Biochemist: The target is a bacterial nucleotidyltransferase substrate binding protein: MEYDLYRSAVIKEFEIILEQSGKLLKKILLPYFHSKKAVDRLVFKDIFRYAGQHGLLNIEEVERWLNYRDNRNITAHDYGFDLAEHTIPLIPLFIEDVNKLIMVINNESQG

The starting antibody Fv, numbered sequentially along each chain, is: VH: EVKLHQSGAELVNPGASVKISCKAPGYNIIYRGIEWVKQRPGHGLEWIGEIRPYRGSTNYNEKFKDKATFTADTSSNTAYMQLSSLTSDDSAVYYCAKGALEYWGQGTTVTVSS VL: DIELTQSPSSMYASLGERVTITCKASQDISNMLNWFQQKPGKSPKTLIYHTSKLKDGVPSRFSGSGSGQDYSLIISSLEFEDMGIYYCLQSSKYPKTFGGGTKLELK

Predicted complex (target, then binder):
Amino acid sequence: MEYDLYRSAVIKEFEIILEQSGKLLKKILLPYFHSKKAVDRLVFKDIFRYAGQHGLLNIEEVERWLNYRDNRNITAHDYGFDLAEHTIPLIPLFIEDVNKLIMVINNESQG
Amino acid sequence: EVKLHQSGAELVNPGASVKISCKAPGYNIIYRGIEWVKQRPGHGLEWIGEIRPYRGSTNYNEKFKDKATFTADTSSNTAYMQLSSLTSDDSAVYYCAKGALEYWGQGTTVTVSS
Amino acid sequence: DIELTQSPSSMYASLGERVTITCKASQDISNMLNWFQQKPGKSPKTLIYHTSKLKDGVPSRFSGSGSGQDYSLIISSLEFEDMGIYYCLQSSKYPKTFGGGTKLELK
Repeated sequence: MEYDLYRSAVIKEFEIILEQSGKLLKKILLPYFHSKKAVDRLVFKDIFRYAGQHGLLNIEEVERWLNYRDNRNITAHDYGFDLAEHTIPLIPLFIEDVNKLIMVINNESQG
Repeated sequence: EVKLHQSGAELVNPGASVKISCKAPGYNIIYRGIEWVKQRPGHGLEWIGEIRPYRGSTNYNEKFKDKATFTADTSSNTAYMQLSSLTSDDSAVYYCAKGALEYWGQGTTVTVSS
Repeated sequence: DIELTQSPSSMYASLGERVTITCKASQDISNMLNWFQQKPGKSPKTLIYHTSKLKDGVPSRFSGSGSGQDYSLIISSLEFEDMGIYYCLQSSKYPKTFGGGTKLELK
């Protein structure tokens, strides 16, 4: 019970941070699009692909962010144990990638 | 508009090295980095690699990893590519570019004398 | 390495003609494909990124389409200033690779 609660909390924070990362990148990408509607319609993975196309992320970073998205999309009838086994090993690298993304976003927002 | 300014043409002897500079005034190379491309007549465009100083990372095309070395001087906002052990196959125009090849420098012609 | 095969390698076309240049990747590149134009003695100029997104300032007669392994650049009505060499580039996998180019000449 307590073990399952910790794993569920980690998975929830991963999902929240991943979603927020996409939203922040949309704001940075806005100047490359003719309207806010065009940016708002971007599929989540394409947010990161466009970031790569404009040099905000390199190819390996884009691939990792797409993989993080795939891990988030594991279906509801997967057992929580199986989801945690796929996601928990990614957390150290995910934290590093989030920190790098924050630095990119901060540099672009100043500019 | 950011303009990339490359160092001038080089005429060099076989076996020598050359260092090409790429200045990016108004563009912070620390965060977005710089990419390098080779163009020979009849060989089209070849991606050499990229440098991203704030990540401390470089990514080389395997074909060029023993030929090219990337560095950057963040205080002067300048990226460099050194080409070593030059041969006639290294005679080409070399470009720097920013923003995932979105904007290109004017090119630097390197001619290796035979 | 991902190979990009451009077709044709060169072509002649008349003013006002619709021109299509194709780029076939050796594997799926998930729309991570750019198009460039290079005029003699000039640096390459980006036309299109992410398959179909026109760069600001590029005339609307240029368009791009495709998915998976198969991509196209279309010039709806050829103009004199469109003469030059066109390259595709994939940025899905390291190393980034260019197509062999398509030389477009006035008929």

Structural biologist: All structures and binding changes here are computed, not measured.

Biochemist: With H: and L: marking the antibody's chains and target residues unprefixed, I claim H:p.Tyr31Arg/L:p.Tyr94Asp binds better. Agree?

Structural biologist: Disagree; predicted binding is far worse. H:Tyr31 in CDR-H1 rests against Asn107, and L:Tyr94 in CDR-L3 against Ile59 and Glu60. The variant has no reliable pose, but aspartate may cover Ile59 poorly and repel Glu60.

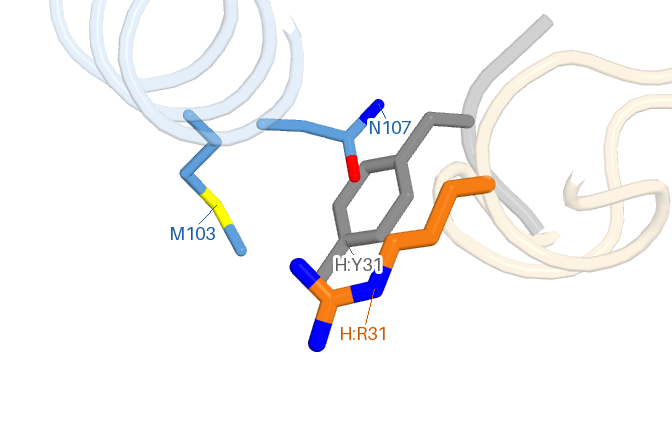
H:p.Tyr31Arg on the parent's pose near Met103 and Asn107, with the old side chain gray, the new orange and target residues blue. Only one of the repeated predictions is pictured each time, with dashes for its possible hydrogen bonds; the text goes by what most predictions agree on, which may be fewer bonds.

Biochemist: Does swapping in H:p.Asn59Phe/L:p.Ser92Glu change the hold?

Structural biologist: Yes, the modelled hold weakens greatly, leaving no trustworthy pose. H:Asn59 in CDR-H2 only grazes Asn58 and Glu60, as L:Ser92 in CDR-L3 does Ile59 and Glu63. This acidic patch may disfavor another carboxylate.

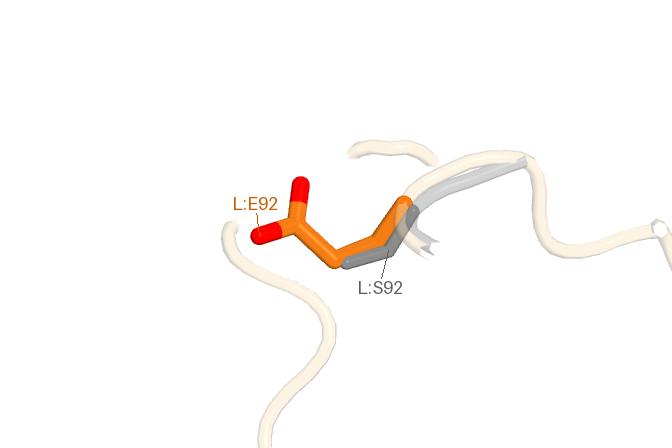
L:p.Ser92Glu on the parent's pose, with no target residue close enough to draw.

Biochemist: Is L:p.Tyr49Gly/L:p.Lys53Leu/L:p.Tyr94Asn a gain-of-affinity step?

Structural biologist: No, predicted affinity falls sharply. Framework L:Tyr49 lies against the target's Tyr50 and His54, while L:Lys53 in CDR-L2 meets Phe33 and Tyr50 and hydrogen-bonds to Tyr32's backbone. New contacts are uncertain, but losing two rings and an amine probably strips away packing and polar bonding.

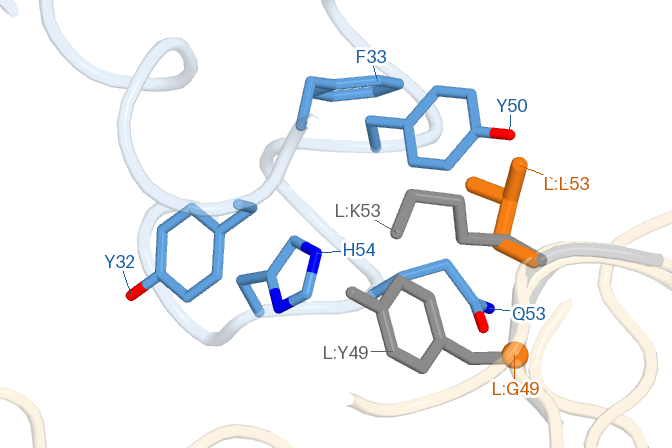
L:p.Lys53Leu/L:p.Tyr49Gly on the parent's pose, near Tyr32, Phe33, Tyr50 and His54.

Biochemist: Briefly, how does H:p.Arg32Val/H:p.Gly99Arg/L:p.Ser91Thr change binding?

Structural biologist: It severely erodes computed binding, and no dependable pose emerges. Valine cannot reproduce H:Arg32's salt bridge from CDR-H1 to Glu108 or its bond to His54's backbone. Arginine may crowd CDR-H3, and threonine could disturb L:Ser91's hydrogen bond to Gln53.

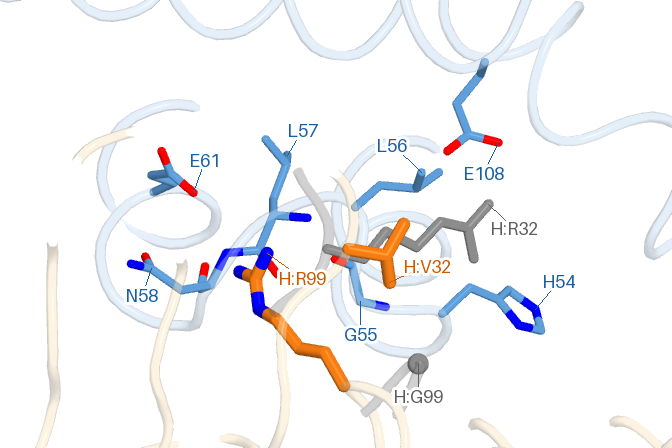
H:p.Arg32Val/H:p.Gly99Arg on the parent's pose, near His54, Gly55, Leu56 and Glu108.

Biochemist: Quick question: does H:p.Arg55Tyr/H:p.Gly99Ala bind better?

Structural biologist: Yes, predicted binding rises, and this replaces the start as parent. In CDR-H2, H:Arg55's salt bridge to Glu61 gives way to tyrosine packing against Lys100, while H:Arg52 takes over Glu61. H:Ala99 remains marginal, though neighboring H:Ala100 gains contact with His54. Either edit could be responsible.

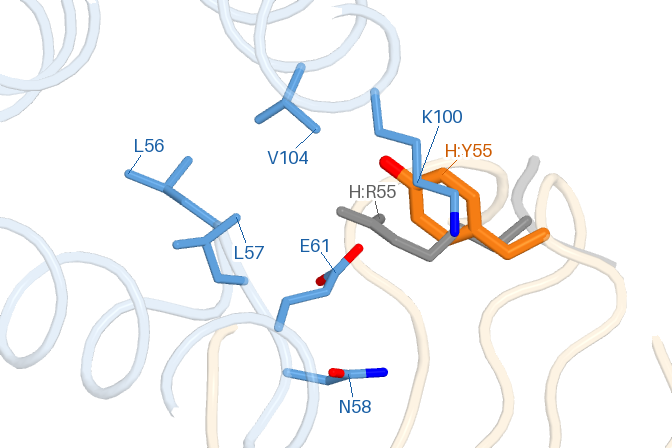
H:p.Arg55Tyr with Glu61 and Lys100.

Biochemist: Claim: H:p.Ser57Trp/L:p.Tyr94Phe beats this parent. Agree?

Structural biologist: Disagree; it is predicted to bind far worse, without a clear pose. Phenylalanine lacks the hydroxyl through which L:Tyr94 now bonds to Ile59's backbone. Tryptophan may also be too bulky in CDR-H2, where H:Ser57 just brushes Asn58.

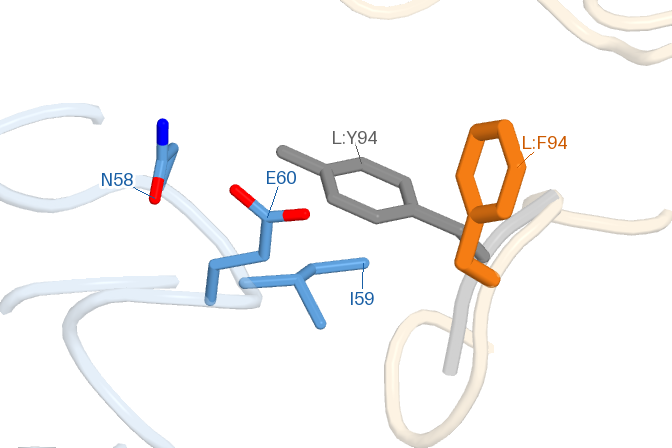
L:p.Tyr94Phe on the parent's pose, near Asn58, Ile59 and Glu60.

Biochemist: With H:p.Arg32Leu/L:p.Ser30Trp, does it hold on differently?

Structural biologist: Not really; the modelled hold is similar, so the parent stays. H:Leu32 gives up the Glu108 bridge and His54 bond but keeps Leu56 and reaches Val104, so hydrophobic packing may compensate. In CDR-L1, L:Trp30 hardly meets Arg49, which serine contacted.

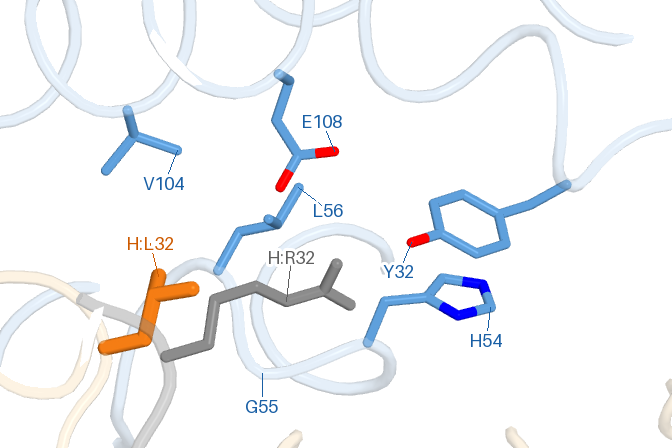
H:p.Arg32Leu with His54, Leu56, Val104 and Glu108.

Biochemist: Does H:p.Arg52Trp/H:p.Asn59Tyr/L:p.His50Tyr gain affinity?

Structural biologist: Yes, predicted affinity improves, making this the parent. H:Trp52 surrenders the Glu61 bridge but spreads across the Leu56, Leu57 and Asn58 loop. H:Tyr59 hydrogen-bonds to Asn58 and Glu60, which asparagine scarcely reached. In CDR-L2, L:Tyr50 keeps histidine's contacts and adds a bond to Asp46. Larger aromatics seem to fill gaps, though their contributions cannot be separated.

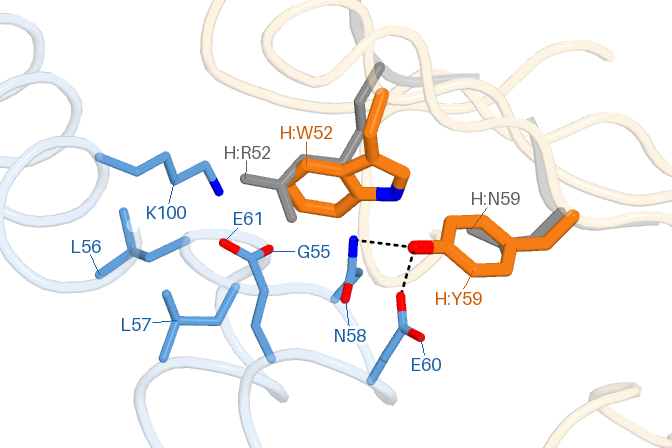
H:p.Arg52Trp/H:p.Asn59Tyr with Leu56, Leu57, Asn58 and Glu60.

Biochemist: Explain briefly what H:p.Asn28Ser/L:p.Met32Gln does.

Structural biologist: It leaves computed binding about as is, and is not kept. In CDR-H1, the shorter H:Ser28 loses a hydrogen bond to Asn107. In CDR-L1, L:Gln32 retains Arg49 but loses Gln53, while L:Lys53 picks up Phe33. The lost contacts may be minor or offset.

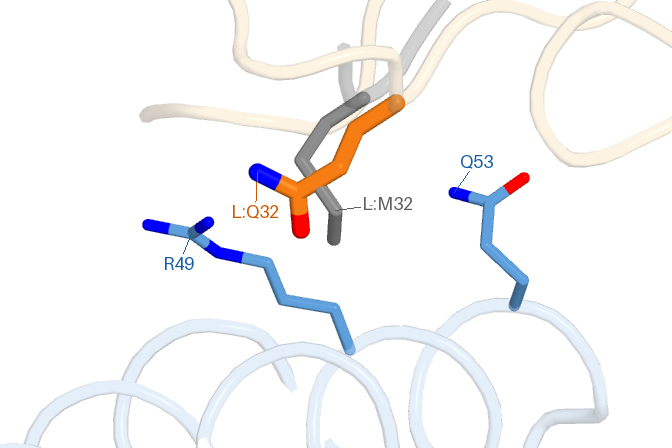
L:p.Met32Gln with Arg49 and Gln53.

Biochemist: Quickly, does H:p.Trp52Arg/H:p.Tyr55His/L:p.Ser91Pro improve binding?

Structural biologist: No, predicted binding is far worse, with the pose unresolved. The step removes tryptophan's broad face from the loop, the tyrosine now bonding to Asp97, and the serine hydroxyl bonding to Gln53. Proline might also distort CDR-L3.

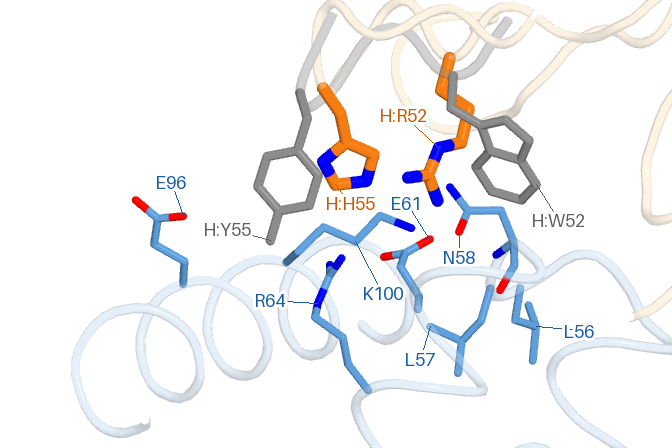
H:p.Trp52Arg/H:p.Tyr55His on the parent's pose, near Leu56, Asn58, Glu61 and Lys100.

Biochemist: Claim: L:p.Ser92Gly/L:p.Tyr94Phe outdoes the parent. Agree?

Structural biologist: Disagree; modelled binding is worse. L:Phe94 still lies against Ile59 but cannot bond to its backbone, suggesting the hydroxyl matters. L:Gly92, as peripheral as serine, might loosen the loop. Elsewhere, H:Tyr31 loses Val104 and L:Tyr49 loses the target's Tyr50.

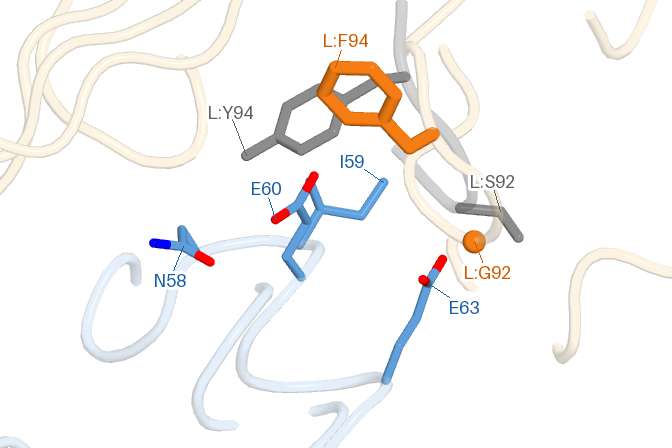
L:p.Tyr94Phe/L:p.Ser92Gly with Ile59, Glu60 and Glu63.

Biochemist: If we swap in H:p.Asn28Ile/H:p.Trp52Tyr/L:p.Tyr50Lys, does the hold change?

Structural biologist: Yes, the predicted hold drops steeply. Without a credible pose I can only infer why: isoleucine cannot keep the Asn107 bond, tyrosine offers the loop less surface, and lysine puts positive charge where a ring lay against Arg49.

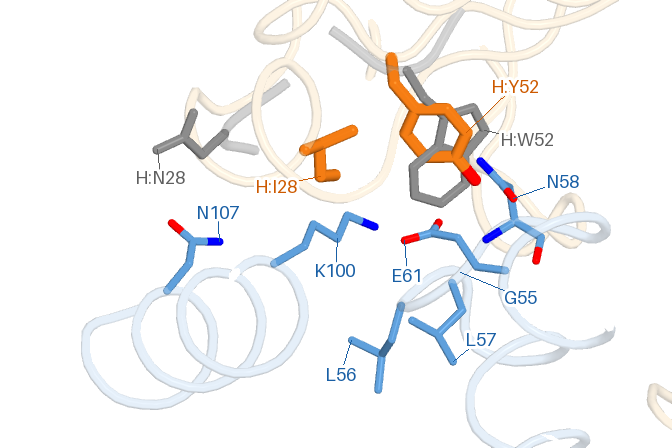
H:p.Trp52Tyr/H:p.Asn28Ile on the parent's pose, near Leu56, Leu57, Asn58 and Asn107.

Biochemist: Is L:p.Tyr50His/L:p.Lys93Pro a gain in affinity?

Structural biologist: No, it reduces expected affinity. L:His50 engages only Gln53, abandoning the target's Asp46, Arg49 and Tyr50. In CDR-L3, proline removes L:Lys93's salt bridge to Glu63 and makes no lasting contact. Both losses could contribute.

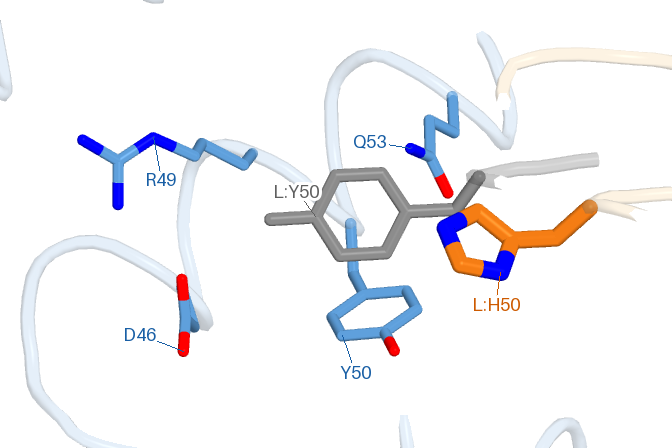
L:p.Tyr50His with the target's Asp46, Arg49, Tyr50 and Gln53.

Biochemist: How does H:p.Tyr54His/L:p.Tyr50Leu affect binding?

Structural biologist: It erodes predicted binding. In CDR-H2, H:His54 meets Met103 where tyrosine met Lys100, and H:Tyr55 loses its Asp97 bond. L:Leu50 preserves the packing but not the bonds to Asp46 and Gln53. New hydrogen bonds elsewhere apparently fail to compensate.

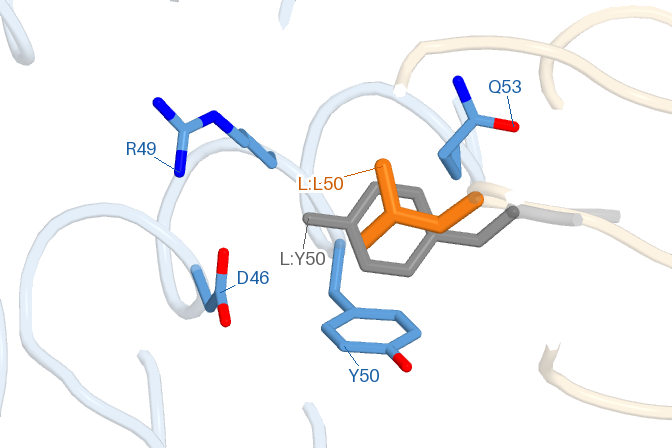
L:p.Tyr50Leu with the target's Asp46, Arg49, Tyr50 and Gln53.

Biochemist: Quick question: does H:p.Tyr31Leu/L:p.Ser30Asp bind better?

Structural biologist: Yes, computed binding goes up, and both edits stay. H:Leu31 keeps tyrosine's contacts with Met103, Val104 and Asn107, and its backbone now bonds to Lys100, perhaps because a smaller side chain lets the loop approach this helix. H:Tyr55 gains a bond to Asp97's backbone. L:Asp30 only skims Arg49, as serine did, though charge attraction might help.

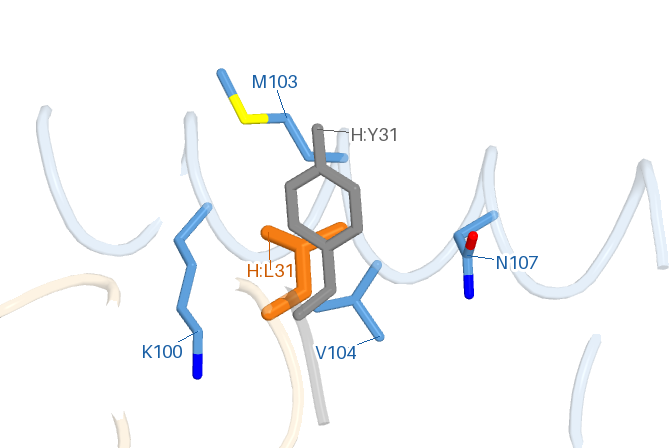
H:p.Tyr31Leu with Lys100, Met103, Val104 and Asn107.

Biochemist: Which design is best overall?

Structural biologist: That one, predicted to bind far better than the start. It carries H:p.Tyr31Leu/H:p.Arg52Trp/H:p.Arg55Tyr/H:p.Asn59Tyr/H:p.Gly99Ala and L:p.Ser30Asp/L:p.His50Tyr.

Its sequence is: VH: EVKLHQSGAELVNPGASVKISCKAPGYNIILRGIEWVKQRPGHGLEWIGEIWPYYGSTYYNEKFKDKATFTADTSSNTAYMQLSSLTSDDSAVYYCAKAALEYWGQGTTVTVSS VL: DIELTQSPSSMYASLGERVTITCKASQDIDNMLNWFQQKPGKSPKTLIYYTSKLKDGVPSRFSGSGSGQDYSLIISSLEFEDMGIYYCLQSSKYPKTFGGGTKLELK

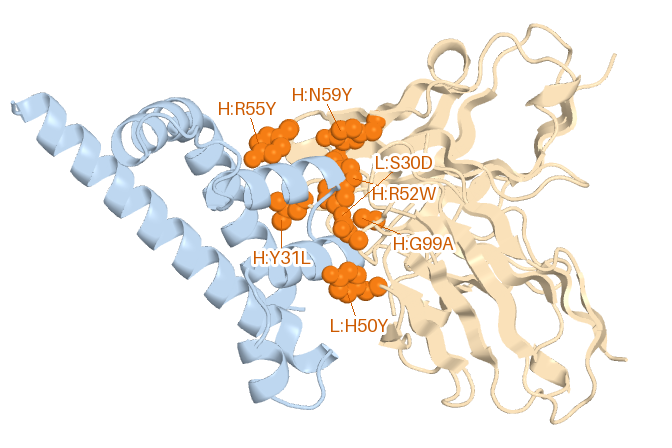
The final complex, target pale blue and binder pale orange, with side chains differing from the start as orange spheres.

Biochemist: What does this target want from a binder?

Structural biologist: The predictions favor aromatic packing combined with hydrogen bonds, although no edit appears alone. On the heavy chain, that means broad H:Trp52 across the Leu56 loop, H:Tyr59 bonding to Glu60, and H:Tyr54 and H:Tyr55 reaching Glu96 and Asp97. Hydrophobic H:Leu31 covers Met103 and Val104, and H:Arg32 pairs with Glu108, though leucine seems tolerable there.

On the light chain, they favor L:Tyr49 at His54, L:Tyr50 against the Arg49 helix, and hydroxyls on L:Ser91 and L:Tyr94 for Gln53 and Ile59's backbone. Every step replacing one of those four fares worse in the predictions, so avoid losing them. Be wary, too, of prolines or added acids in CDR-L3, and of bulky replacements for H:Ser57 or H:Ala99.